# Mutating a nanobody against a DUF2141 protein from Alteromonadales

The surface covered by the nanobody had a patch of β-strands at its centre, offering both hydrophobic and polar side chains. On one side lay a short stretch carrying positive charge, and on the other a loop rich in asparagine and aspartate. It belonged to a DUF2141 domain-containing protein from Alteromonadales, and the sequence used may be just one domain of it. All structures and binding effects described here were computed, and none was measured.

Target sequence: MMKTANKLFTLTAFAFSSFIAQSADIQLEITGIKNDQGKLYIQLFNGEENYNRGKAELATIAKAKPGTVALSFHDVAAGEYAVRFFHDENDNGTLDSNLFGIPNEGYGFSNGAQPNFGPAKYQDMKFRVNGSDIKLSNKVIY

Starting nanobody sequence: QVQLQESGGGLVQPGGSLRLSCAASGTYFKEIRLGWYRQAPGKERELVASIDSKGITDYAESVEGRFTISRDNVKNTLYLQMNSLKPEDTAMYYCRDEFSGSWGQGTQVTVSS

The predicted pose of the binder on its target:
Amino acid sequence: MMKTANKLFTLTAFAFSSFIAQSADIQLEITGIKNDQGKLYIQLFNGEENYNRGKAELATIAKAKPGTVALSFHDVAAGEYAVRFFHDENDNGTLDSNLFGIPNEGYGFSNGAQPNFGPAKYQDMKFRVNGSDIKLSNKVIY
Amino acid sequence: QVQLQESGGGLVQPGGSLRLSCAASGTYFKEIRLGWYRQAPGKERELVASIDSKGITDYAESVEGRFTISRDNVKNTLYLQMNSLKPEDTAMYYCRDEFSGSWGQGTQVTVSS
């Protein structure tokens, strides 16, 4: 944690630093889960570049249960993020698809973003963490 | 944080064999899909083999029948057995945690006479 310096800039010149690097927790509810088979795989991405290249800032796995599963990402630095998740019902660690390339297991994205011939776009998923804890609720799509 | 460390690369003659290892920590190792990739000079990194949490494997056509991916969920180690090596297998080999998107540092395989 640093203070570094203490400033705030958006400057080409230099800057900042900024601020108290406060972390926050993200409380995530995944709703609409149809059964207790398998697990939920959840990824948090910091920024569009990392989302597009598949590099998660934090990633976690939770047991599935019907209805709602709640989980948290702890100590998340201020910034811009997106969440995606899937319900791996057959426990193979991946999102399964049918012969036409359409997922046949549950999935979802922050802000309820919808895929359109591919994963949802980061711009529809993004949200900010600003040092205060936040709650998100996202429904599984089957 | 995920850490992946490959080892087992080296110089080998055509037709020879090598076994690569990737030691993992900070992962959900037994629950995730893992992969081996390679990158030859001047080329893009390409998938060589992957293995899911139930042990189902997939291979690039260029290596099928010669390479075998496996995982040891007790030791948290991913393996690539490479047999019948050819000069075109020369590349830096990387393991990847397909869930976090993390890469290892790579191990060099060089096949030459």

Numbering runs sequentially along each chain and follows no antibody scheme. In the starting model, CDR3 lay across the target's strand residues Tyr41 to Gln43 and Ala59 to Ile61, and reached the stretch from Arg53 to Ala56. CDR2 met the target's loop from Asn90 to Thr94, while CDR1 touched both that loop and the strands. Every mutation was in the nanobody, and each variant was compared with the baseline, meaning the best design up to that point.

## Ser102→Asp

Ser102→Asp was predicted to be advantageous. The CDR3 serine had made a hydrogen bond to the target's Lys55, and the aspartate turned this into a salt bridge. A carboxylate is a natural partner for a lysine, and since nothing else was mutated, the added charge pairing was the likely source of the gain. This variant became the baseline.

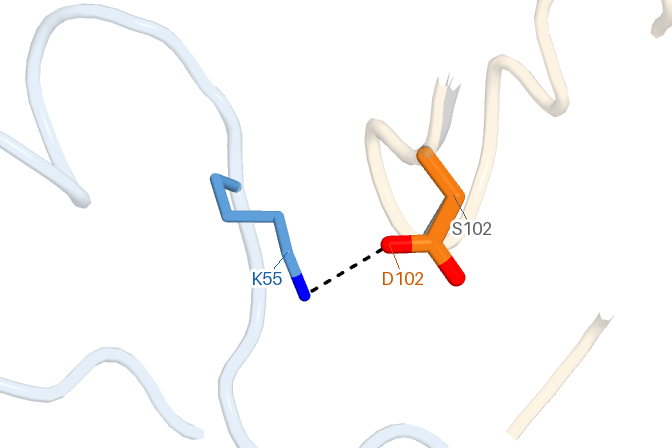
Ser102→Asp beside the target's Lys55, with the old side chain in gray, the new one in orange and the target in blue. The close-ups each come from a single predicted structure, whose polar contacts are dashed; the text follows the consensus of the predictions, so the two can differ.

## Tyr28→Gln + Gly101→Trp

Together, Tyr28→Gln + Gly101→Trp were predicted to be severely damaging. In the baseline, Tyr28 of CDR1 rested against the target's Ile61, and Gly101 of CDR3 only grazed the target's Gly54 and Lys55. The variant could not be placed reliably on the target, so it had no new contacts to inspect. A tryptophan may have been too bulky for the space beside Gly101, although the loss of the tyrosine could also have contributed. Neither mutation was kept.

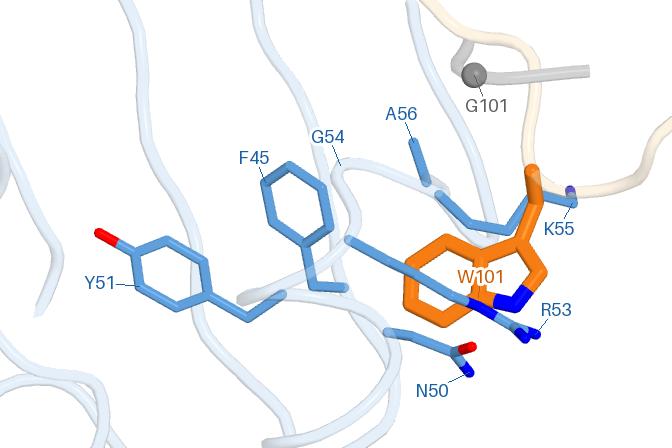
Gly101→Trp overlaid on the baseline's pose, with target residues including Arg53, Gly54, Lys55 and Ala56.

## Ile32→Tyr + Gly101→Tyr

The prediction for Ile32→Tyr + Gly101→Tyr was that they would be highly damaging. Ile32 of CDR1 had only brushed the target's Ile61, and Gly101 had been just as lightly engaged. With both tyrosines present, no trustworthy binding mode emerged. A light contact need not mean there is room to fill: glycine permits close approach and backbone angles that other residues resist. That would fit both aromatic replacements at 101, but neither was tested alone. The baseline stood.

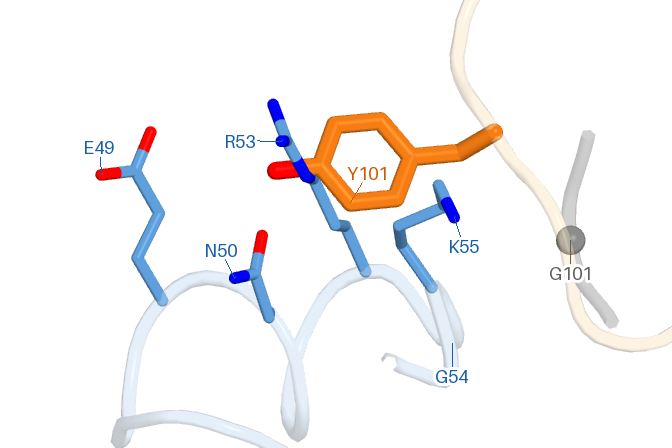
Gly101→Tyr superimposed on the baseline's pose, near the target's Glu49, Asn50, Arg53, Gly54 and Lys55.

## Glu31→Asp + Phe99→Met

Glu31→Asp + Phe99→Met came out as strongly damaging in the prediction. Glu31 of CDR1 had lain against the target's Lys39 and Ile61, with a salt bridge to Lys39 and a backbone hydrogen bond to Tyr41, though it also sat near the like charge of the target's Asp91. Phe99 of CDR3 had nestled against the target's Tyr41, Ile42, Gln43, Ala59, Thr60 and Ile61, its backbone hydrogen-bonded to Gln43.

The modelled placement became uncertain. Aspartate has a shorter reach than glutamate, and methionine lacks a flat, rigid ring, so either could have been responsible. Both were discarded.

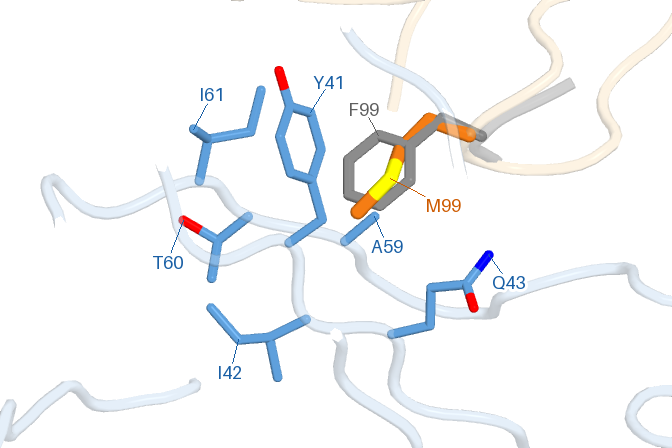
Phe99→Met among the target's Tyr41, Ile42, Gln43, Ala59, Thr60 and Ile61.

## Phe99→Tyr

On its own, Phe99→Tyr was predicted to be severely damaging. The mutation added only a hydroxyl to the ring lying on the target's strands, yet the model no longer settled on a convincing complex. I would infer a close fit around the phenylalanine, with either no room for the hydroxyl or no partner to repay its loss of water. Phe99 stayed in the baseline.

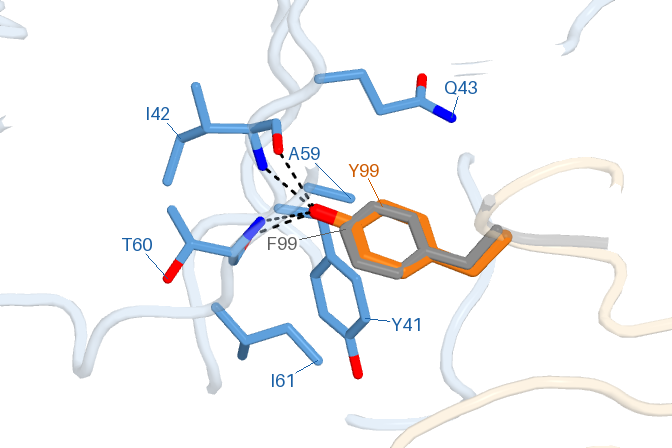
Phe99→Tyr with the target's strand residues Tyr41 to Gln43 and Ala59 to Ile61.

## Tyr28→Ala + Asp52→Asn

Tyr28→Ala + Asp52→Asn were predicted to be damaging. Where the tyrosine had packed against the target's Ile61, the alanine scarcely reached it. In CDR2, the new Asn52 lay against the target's Asn92 just as the aspartate had. The thinner contact at 28 was the visible change and a plausible cause, but removing the charge at 52 might also have mattered. The pair was not carried forward.

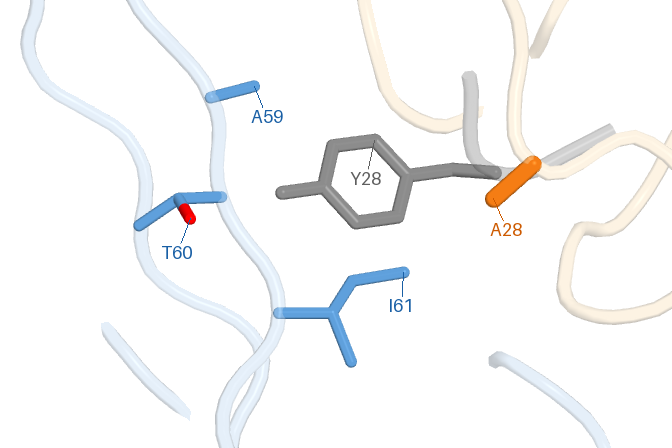
Tyr28→Ala next to the target's Ala59, Thr60 and Ile61.

## Lys54→Leu + Phe99→Ile

A heavily damaging effect was predicted for Lys54→Leu + Phe99→Ile. Lys54 of CDR2 had donated a hydrogen bond to the backbone of the target's Asn90 while leaning on Asp91 and Asn92. A leucine side chain cannot make that bond, and a branched isoleucine would cover the strands quite differently from the ring of Phe99. With no dependable model of the complex, the two effects could not be separated. The baseline was unchanged.

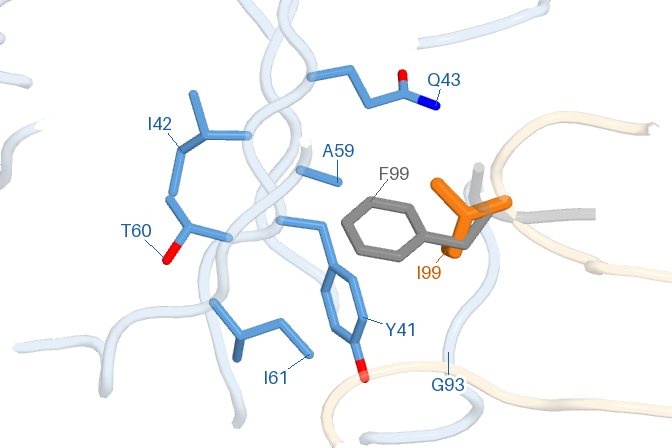
Phe99→Ile with the target's Tyr41 to Gln43, Ala59 to Ile61, and Gly93.

## Tyr28→Asn + Ser100→Thr

The combination Tyr28→Asn + Ser100→Thr was predicted to be advantageous. Asn28 still packed against the target's Ile61, so that contact did not require an aromatic ring. In CDR3, Thr100 preserved the serine's main-chain hydrogen bond to the backbone of the target's Ala56. Nearby, the nanobody's Asp102 gained a packing contact with the target's Lys55.

Threonine's branched side chain may have steadied CDR3, but the contacts explained the gain only in part, and neither mutation could be credited alone. Both entered the baseline, joining Asp102.

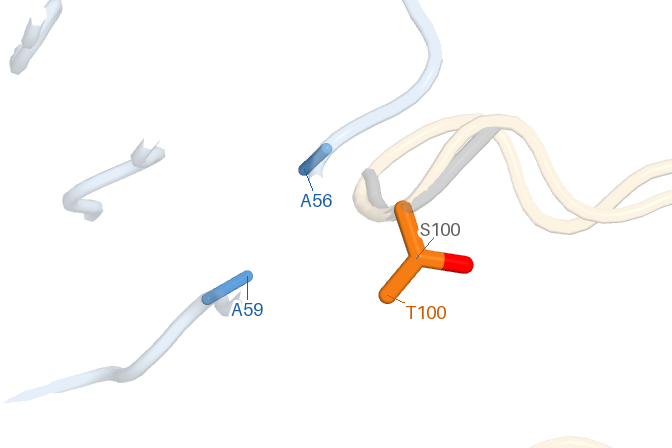
Ser100→Thr beside the target's Ala56 and Ala59.

## Arg33→Asp + Thr100→Asp

Arg33→Asp + Thr100→Asp were predicted to be very damaging, and were dropped. Arg33 of CDR1 had rested on the target's Thr94, and Thr100 had held the backbone link to Ala56. The variant found no well-defined position on the target. Aspartate at 33 shortened the side chain and reversed its charge near a loop containing the target's Asp91, while aspartate at 100 put a charge near small, nonpolar target residues. Either could have been unfavorable.

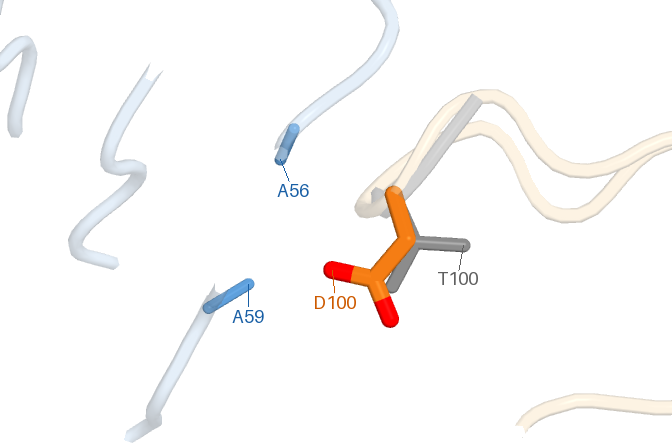
Thr100→Asp laid over the baseline's pose, with the target's Ala56 and Ala59.

## Asp52→Asn + Phe99→Tyr

In combination, Asp52→Asn + Phe99→Tyr were predicted to be severely damaging. Asp52 had touched the target's Asn92 and Phe99 had covered the strand patch, but the variant's binding mode was unresolved. The tyrosine alone had done as much to an earlier baseline, so it was probably sufficient here, and Asn52 did not rescue it. Neither was adopted.

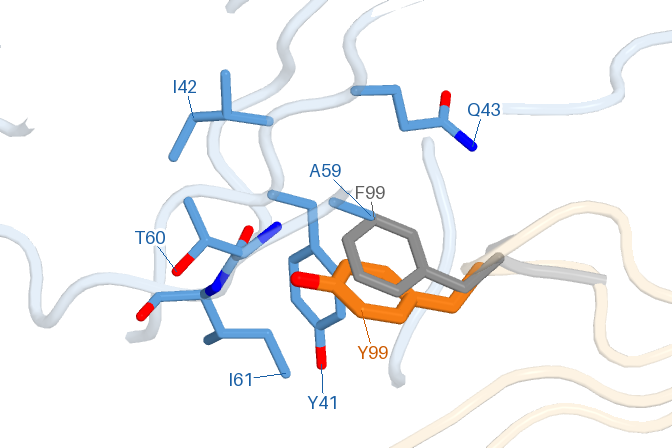
Phe99→Tyr against the target's Tyr41, Ile42, Gln43, Ala59, Thr60 and Ile61.

## Arg96→Gln + Thr100→Gln

For Arg96→Gln + Thr100→Gln, the predicted effect was strongly damaging. Arg96 of CDR3 had hydrogen-bonded to the backbone of the target's Arg53, a reach that the shorter, neutral glutamine might not manage. Glutamine at 100 could in principle keep the main-chain bond to the target's Ala56, but its longer side chain might crowd that close approach. No credible complex was obtained to distinguish these ideas, and the baseline was retained.

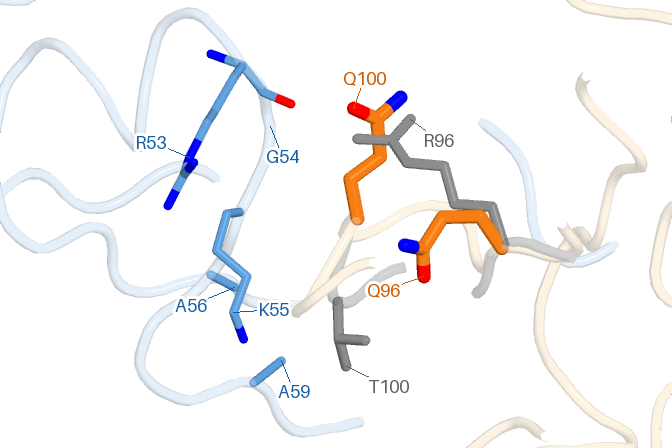
Arg96→Gln and Thr100→Gln overlaid on the baseline's pose, with the target's Arg53 to Ala56 and Ala59.

## Phe99→Leu + Asp102→Glu

Phe99→Leu + Asp102→Glu were predicted to be highly damaging. The baseline's ring on the strands and its salt bridge to the target's Lys55 gave way to a model too uncertain to interpret. Glutamate retained the charge needed for that bridge, whereas leucine gave up the flat aromatic face. I would suspect position 99 first, though the longer acid was never tested separately. Both mutations were set aside.

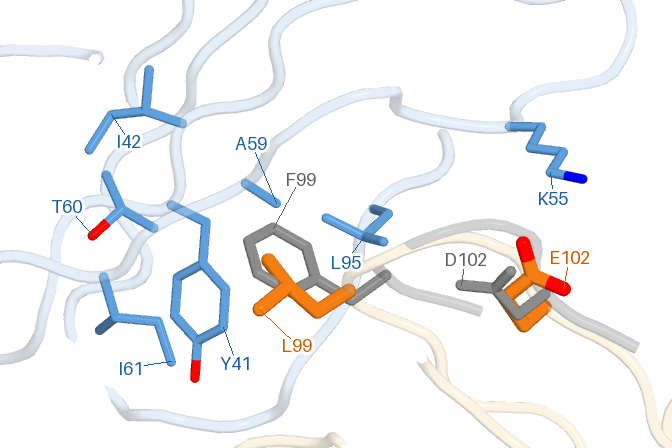
Phe99→Leu and Asp102→Glu with target residues including Tyr41, Ile42, Lys55 and Ile61.

## Glu98→Asp + Phe99→Gly

The pair Glu98→Asp + Phe99→Gly was predicted to be severely damaging. Glu98 of CDR3 had no consistent contact with the target, while glycine removed the whole side chain that had covered the strands. The nanobody could no longer be docked with confidence. Loss of the ring was the likelier cause, although Glu98 might have helped shape the loop. The baseline remained as it was.

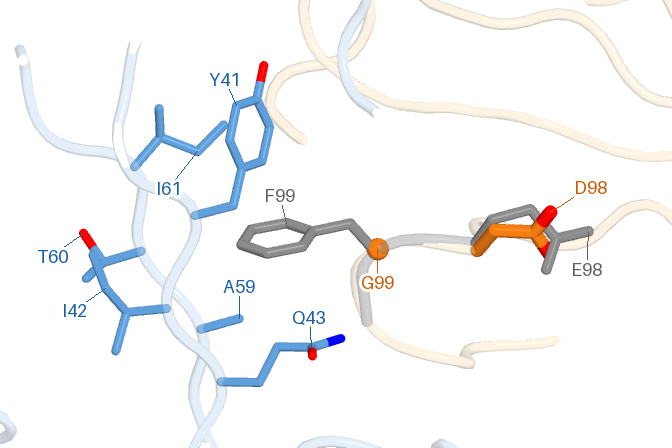
Glu98→Asp and Phe99→Gly superimposed on the baseline's pose, with the target's Tyr41 to Gln43 and Ala59 to Ile61.

## Arg33→Lys + Ser53→Ala

Arg33→Lys + Ser53→Ala were predicted to be advantageous. Lys33 kept both the positive charge and the arginine's contact with the target's Thr94. In CDR2, Ser53 had hydrogen-bonded to the backbone of the target's Asp91, Asn92 and Gly93. Alanine lost those side-chain bonds, but kept the main-chain bond to Asn92 and now packed against that residue. The nanobody's Glu31 also ceased to sit close to the target's Asp91.

Relief of that repulsion may have helped, and the serine's bonds may have been worth little more than bonds to water. The mutations were not tested separately, and both passed into the baseline.

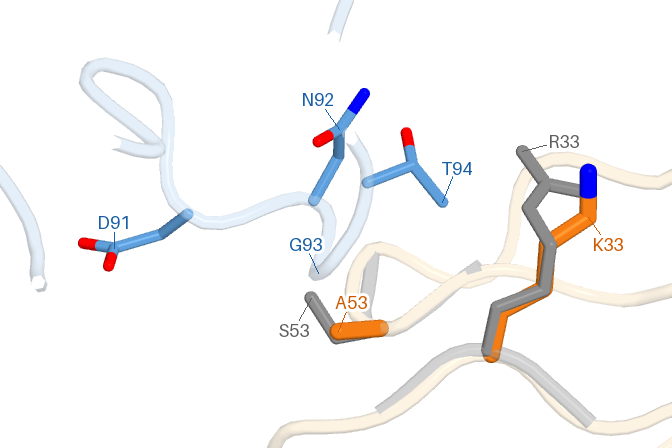
Arg33→Lys and Ser53→Ala beside the target's Asp91, Asn92, Gly93 and Thr94.

## Phe99→Val

Phe99→Val was predicted to be very damaging even as a lone mutation. The phenylalanine had spanned the target's strands from Tyr41 to Ile61, and with valine no reliable arrangement was found. A small, branched side chain presumably could not fill that site, which suggests that hydrophobicity without the matching shape was insufficient. The mutation was rejected.

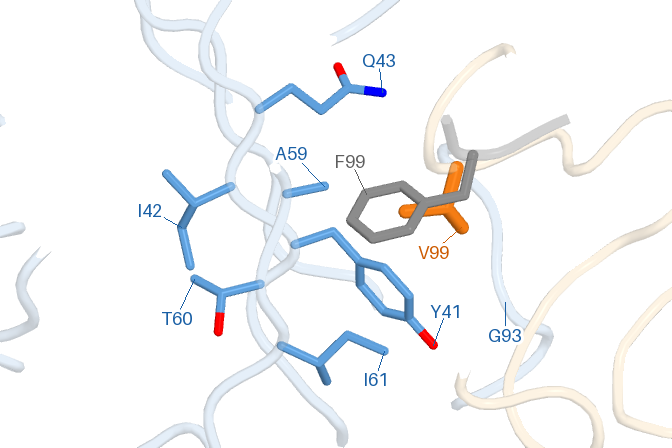
Phe99→Val with the target's Tyr41 to Gln43, Ala59 to Ile61, and Gly93.

## The final design: Tyr28→Asn + Arg33→Lys + Ser53→Ala + Ser100→Thr + Ser102→Asp

The best design overall carried these five mutations. It was predicted to be far better than the starting nanobody, although its modelled interface was only moderately certain.

Final nanobody sequence: QVQLQESGGGLVQPGGSLRLSCAASGTNFKEIKLGWYRQAPGKERELVASIDAKGITDYAESVEGRFTISRDNVKNTLYLQMNSLKPEDTAMYYCRDEFTGDWGQGTQVTVSS

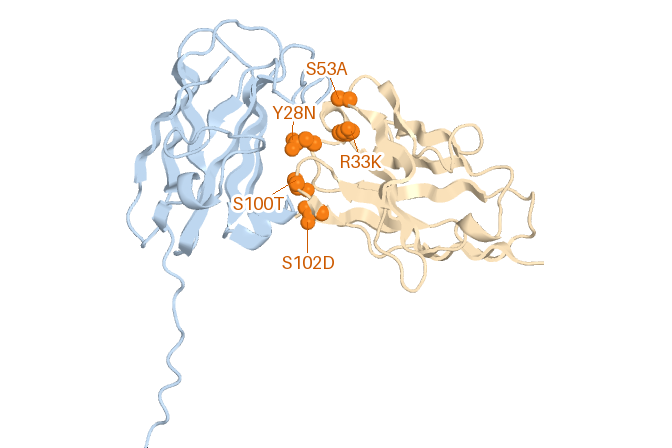
The final complex, with the target in pale blue, the nanobody in pale orange and the side chains that differ from the start as orange spheres.

## What this target wants from a binder

Above all, the predictions favored phenylalanine at nanobody position 99, lying on the target's Tyr41 to Gln43 and Ala59 to Ile61. Every variant that replaced it fared far worse, including those with only tyrosine or valine substituted. They also favored aspartate at 102, paired with the target's Lys55.

The remaining preferences rested on paired mutations and were less certain. In CDR3, they were threonine at 100, bonded through its backbone to the target's Ala56, glycine at 101, and arginine at 96, reaching the backbone of the target's Arg53. In CDR1, Asn28 and Glu31 were favored against the target's Ile61, with Glu31 also touching Lys39, along with a long, positive Lys33 on the target's Thr94. In CDR2, Asp52, a small Ala53 and the hydrogen-bond donor Lys54 suited the loop around the target's Asn92.

The predictions argued against any change at 99 and, more tentatively, against aromatic bulk at 101, aspartate at 33, aspartate or glutamine at 100, and a side chain at 28 too short to pack against the target's Ile61.